Scientist: A surface crowded with lysine and arginine is comfortable in water, so a binder has to repay the cost of displacing that water. That is the problem posed by small ribosomal subunit protein bS20 from Planctomycetota.

The target sequence is MSKEPPVPNTESAKKRVRQNVKRNALNNWRKRQVKDQVKAFLTAVHDRDVKGAEAAFSKTVAVLDKVASTSTLHKNTVSRRKSRLHKRLKALQGAGAGATK

The starting design, a 94-residue minibinder, is PMSFAEMKARLVALMQRALPLMGEDEEIENAIRRVEALGADDAKALEFMLETAEDLLDKLDEMEDFDDPEKRAEVEELEREADELISEVERRLQ

Colleague: All structures and outcomes here are model predictions, untested by experiment. Each trial is compared with the parent, the best design so far. The starting design has no reliable placement on the target.

Scientist: With L93K in the binder's helix 4 and Q94F at its tip, is it predicted to attach better?

Colleague: No, about as before. Neither version docks convincingly, so the parent stays.

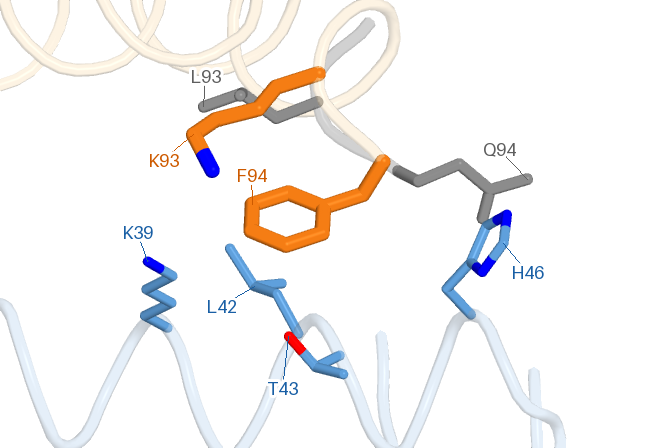
L93K and Q94F near target L42 and H46, with the old binder laid onto the new pose, old side chains gray, new ones orange and target residues blue. In every panel, a dashed line is a polar contact in that particular model; the text goes by what most predictions agree on, which may be fewer bonds.

Scientist: Are D55A and L57K, in helix 3, expected to make it bind less well?

Colleague: Yes, weaker binding is predicted. Losing an acid and adding a base may be unwelcome near a positive target, but there is no dependable pose to check.

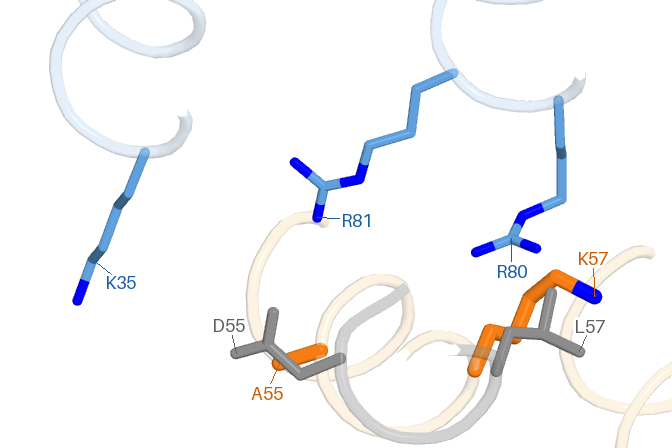
D55A and L57K with target K35, R80 and R81.

Scientist: Tell me what D55I with L93F does to predicted affinity.

Colleague: It lowers it. An acid becomes hydrophobic and a leucine aromatic, but with docking still uncertain, contacts offer no explanation.

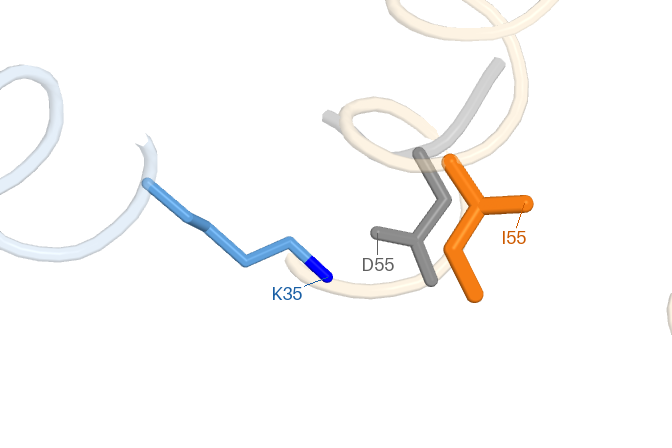
D55I with target K35, the old binder laid onto the new pose.

Scientist: Do K59E and E62D, in helix 3, improve predicted binding?

Colleague: No, they make it worse, and the pose remains unresolved. Extra negative charge alone does not seem sufficient.

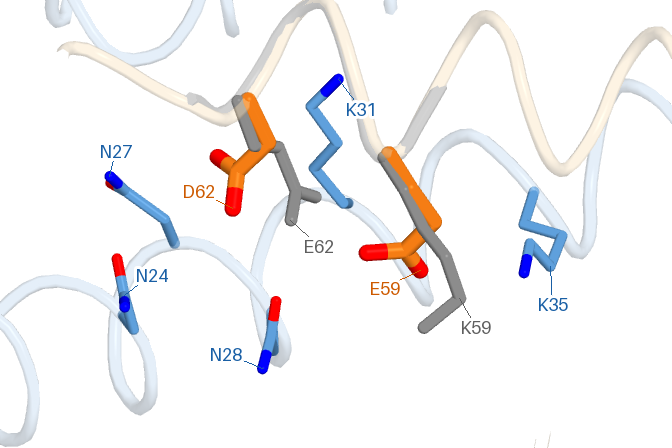
K59E and E62D with target N28, K31 and K35.

Scientist: Is E51L with E54Q, on the same helix, a predicted downgrade?

Colleague: No, essentially a lateral move, and it is not kept. Two acids go, but there is no defined interface in which to judge them.

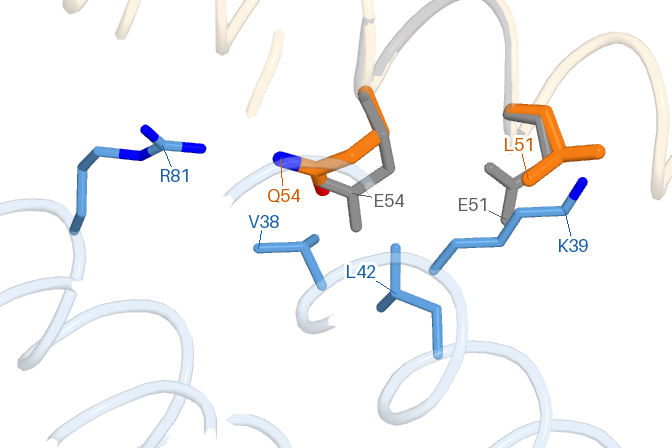
E51L and E54Q with target V38, K39, L42 and R81.

Scientist: Is the binder expected to attach better after E47V and F66Y, also in helix 3?

Colleague: No, much as before. Removing a charge and adding a hydroxyl leaves its placement unsettled, and the starting design remains the parent.

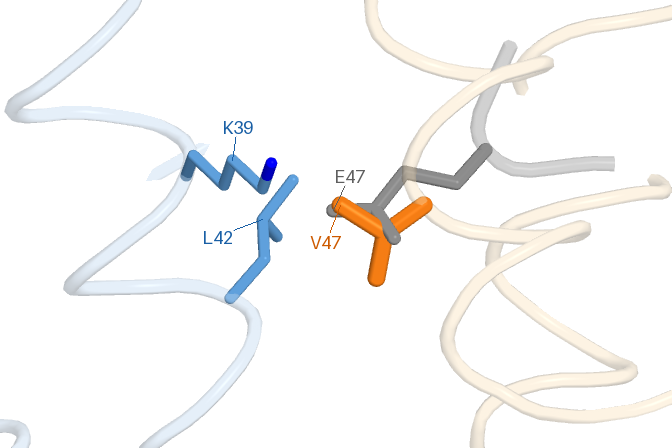
E47V with target K39 and L42.

Scientist: Would one expect L50I in helix 3, with L93V, to bind less well?

Colleague: No, better binding is expected, and both mutations carry forward. A credible pose appears, with both new side chains just grazing target R88. These beta-branched residues may help the helices settle, though such faint contacts explain little.

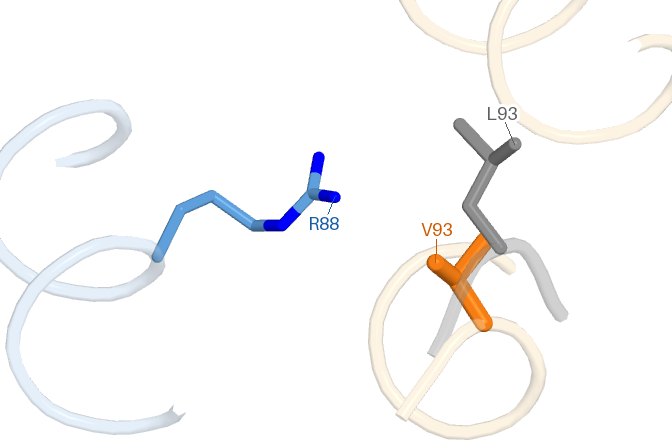
L93V with target R88.

Scientist: What does D67A in a loop, with I86L in helix 4, do to computed affinity?

Colleague: It raises it, giving a new parent. Binder position 67 has no lasting target contact either way, while L86 rests against target R84 as isoleucine did. Leucine may suit the helix better, but the two effects cannot be separated.

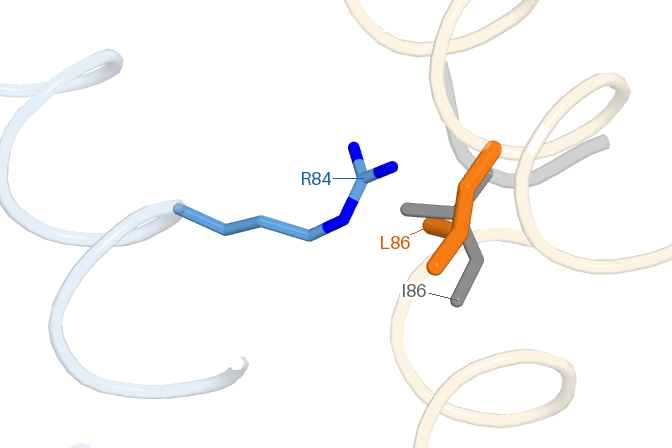
I86L with target R84.

Scientist: Do D65Q in helix 3 and E90W in helix 4 improve modelled binding?

Colleague: No, they make it far worse. In the parent, binder D65 hydrogen-bonds to target H74, and binder E90 lies against target R84 in a salt bridge. The variant has no trustworthy pose, suggesting that at least one acid anchors the interface.

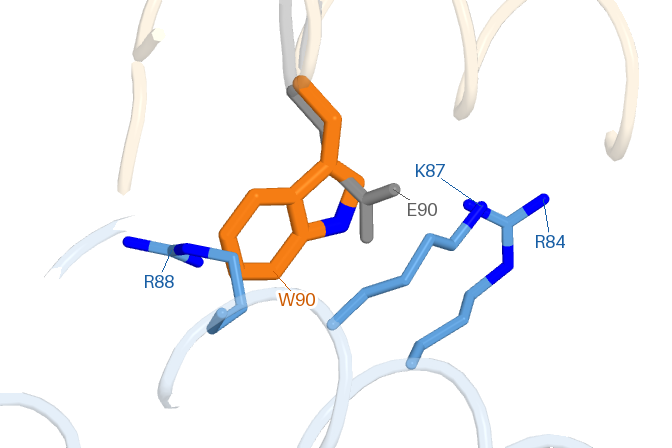
E90W with target R84, K87 and R88, the variant laid onto the parent's pose.

Scientist: Should E62D with V93W count as a predicted downgrade?

Colleague: Yes, a large one. Binder D62 keeps the salt bridge to target K31. Where valine skimmed target R88, tryptophan presses against target L42, V45 and H46. Meanwhile binder E54 gains a bridge to target R81, but binder E47 and E51 lose theirs to target R88 and K35. The bulky ring may disturb the fit.

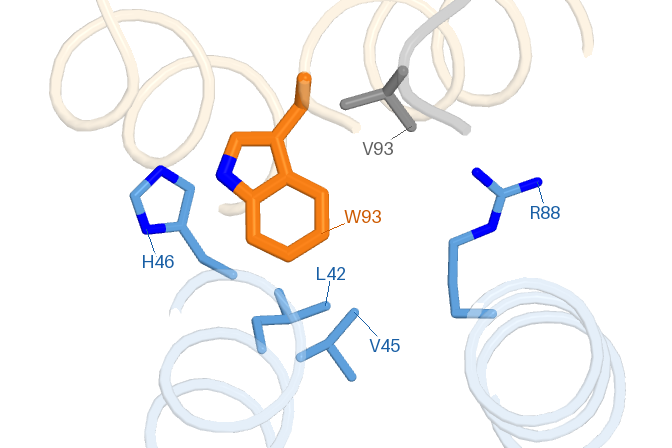
V93W with target L42, V45, H46 and R88.

Scientist: After D83S and S87D, in helix 4, is attachment predicted to be better?

Colleague: Yes, and both are kept. Binder position 83 gives up its salt bridge and hydrogen bond with target R84 for a light touch, while position 87 goes from a hydrogen bond to a salt bridge with that arginine. The acid moves one helical turn, perhaps to a better angle. Binder D61 also gains contact with target N76.

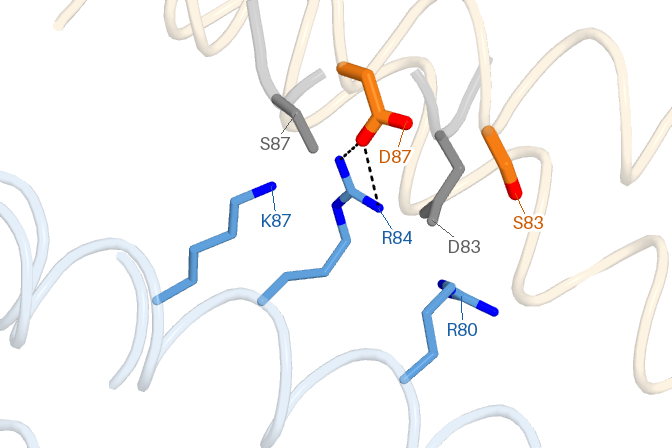
D83S and S87D with target R80, R84 and K87.

Scientist: Is the variant with D58N and E62R, in helix 3, expected to bind less well than the parent?

Colleague: Yes, far weaker binding is predicted. Binder D58 had bridged target R80 and R81, and binder E62 target K31. The pose shifts, and the replacements hydrogen-bond to the backbone of the target's S71 to H74 loop. Binder E51 and E54 lose salt bridges too. The new hydrogen bonds apparently cannot replace the lost charge pairs.

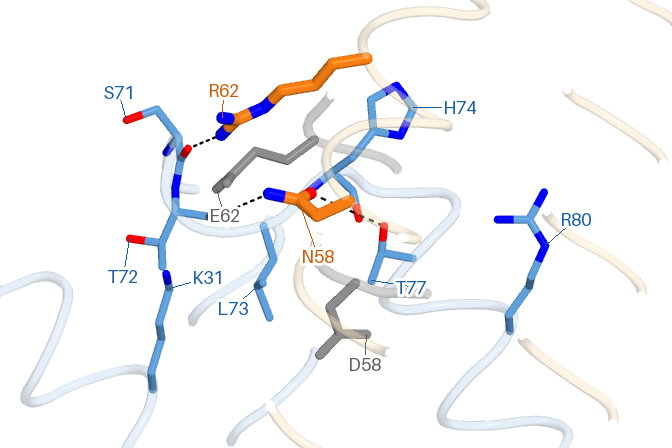
D58N and E62R with target K31, S71, H74, T77 and R80.

Scientist: Tell me how E54Q with L57Y affects predicted affinity.

Colleague: It lowers it sharply, and the binder no longer docks reliably. Binder E54 had paired with target R80 and R84, and binder L57 lay against R80. Lost charge, added bulk or both could be responsible.

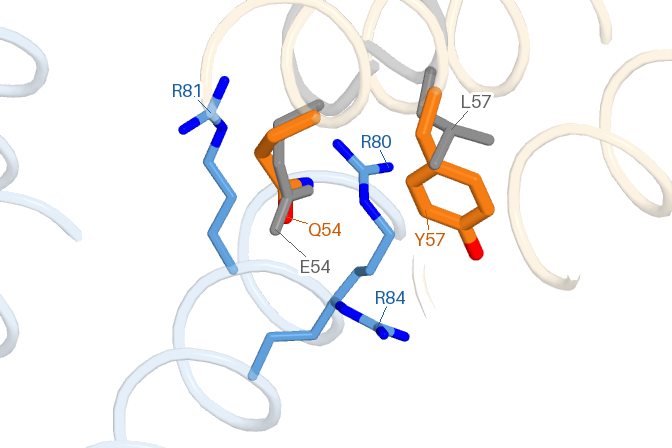
E54Q and L57Y with target R80, R81 and R84, the variant laid onto the parent's pose.

Scientist: Do E47Y and D61S, in helix 3, improve computed binding?

Colleague: No, they make it much worse. Binder position 47 trades a salt bridge with target R88 for contact with target L42 and H46. Binder D61 had bridged target R80, hydrogen-bonded to T77 and nestled against H74 and N76. Serine, small and neutral, only brushes them, which plausibly loosens the interface.

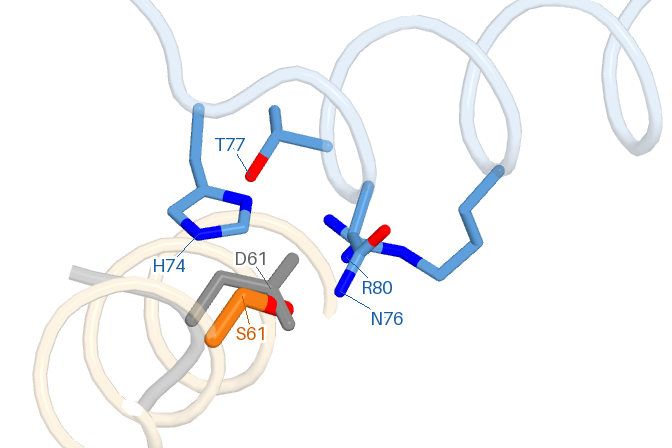
D61S with target H74, N76, T77 and R80.

Scientist: Is E62H, with E74Q in helix 4, a downgrade in the predictions?

Colleague: No, an upgrade, and it becomes the parent. Binder position 62 gives up its bridge to target K31, and the histidine sits against target H74, hydrogen-bonding to its backbone. Binder E54 gains a bridge to target R81, while binder E51, D55 and D58 lose bridges. A polar ring may suit this target loop, although E74Q, with no persistent contact, could contribute.

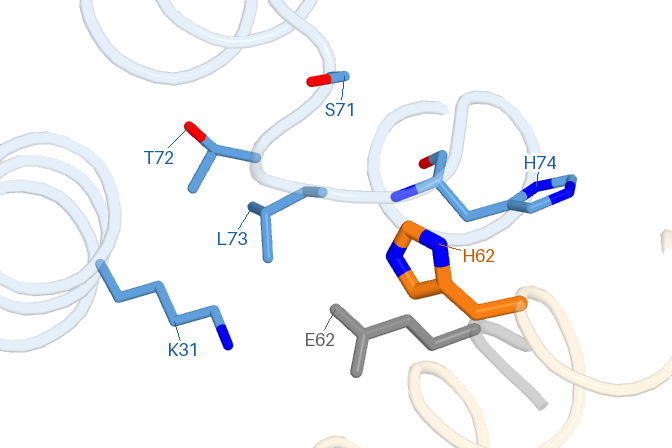
E62H with target K31, L73 and H74.

Scientist: With E47Q and E54Q, should the modelled binder attach better?

Colleague: No, far less well. Binder E47 had bridged target R88 and hydrogen-bonded to H46, whereas glutamine merely skims target L42. Binder Q54 still leans on target R81, but the bridges to R80 and R81 are gone. Glutamine nearly matches glutamate in shape, so charge is the likely difference.

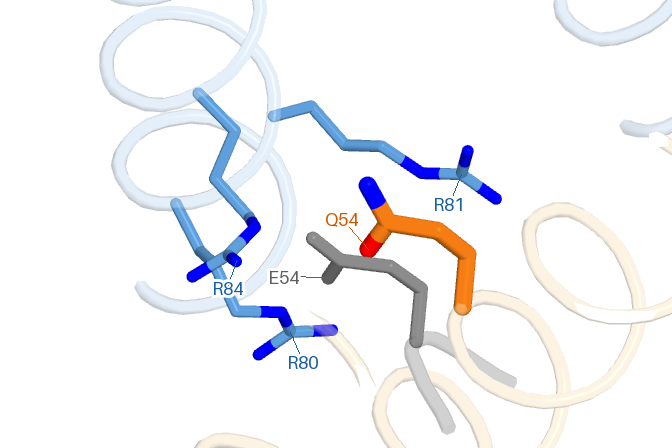
E54Q with target R80, R81 and R84.

Scientist: Would one expect E54Q with L57Q to bind less well?

Colleague: Yes, much weaker binding is predicted. Binder Q57 touches target R80 as leucine did, but position 54 again loses its salt bridges. E54Q is never tried alone, yet it accompanies a steep predicted decline whenever the parent has a defined pose, which suggests that this acid matters.

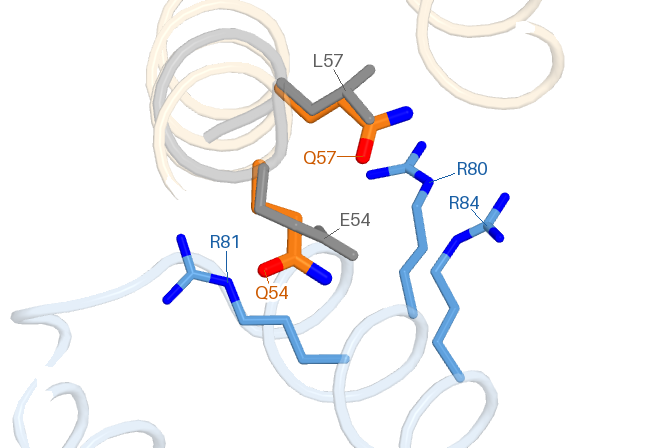
E54Q and L57Q with target R80, R81 and R84.

Scientist: What does D42S in a loop, with E51L, do to predicted affinity?

Colleague: It lowers it greatly. Binder position 42 makes no stable target contact in either form. Position 51 exchanges a salt bridge with target R81 for contact with target V38 and K39. That looks a poor trade once an interface exists, though D42S may share the blame.

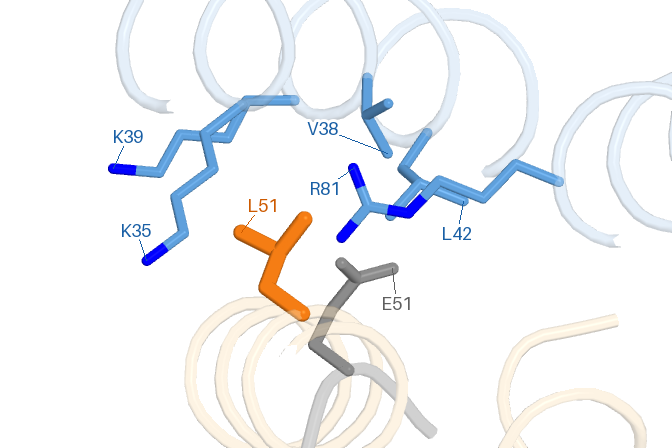
E51L with target K35, V38, K39 and R81.

Scientist: Which design is best overall?

Colleague: The one carrying L50I, E62H, D67A, E74Q, D83S, I86L, S87D and L93V. It is predicted to bind far better than the start, with a confidently modelled interface.

Its sequence is PMSFAEMKARLVALMQRALPLMGEDEEIENAIRRVEALGADDAKALEFMIETAEDLLDKLDHMEDFADPEKRAQVEELEREASELLDEVERRVQ

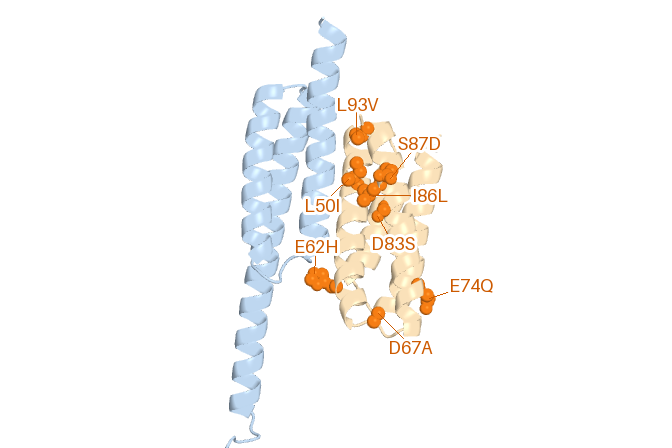
The final complex, with the target pale blue, the binder pale orange and side chains that differ from the start as orange spheres.

Scientist: So what does this target want from a binder?

Colleague: The predictions favor well-placed acids facing its basic residues. On binder helix 3, E47 pairs with target R88, E51 with R81, E54 with R80 and R81, D55 with K35, and D61 with R80. Binder D58, H62 and D65 supply hydrogen bonds around target H74, and hydrophobic binder L57 rests against target R80. On binder helix 4, the acids D87 and E90, small polar S83 and hydrophobic L86 surround target R84.

With the caution that every mutation comes paired, the predictions favor keeping binder position 93 compact and position 62 a histidine. They disfavor neutralizing the interface acids, or trading their salt bridges for hydrophobic or aromatic contact.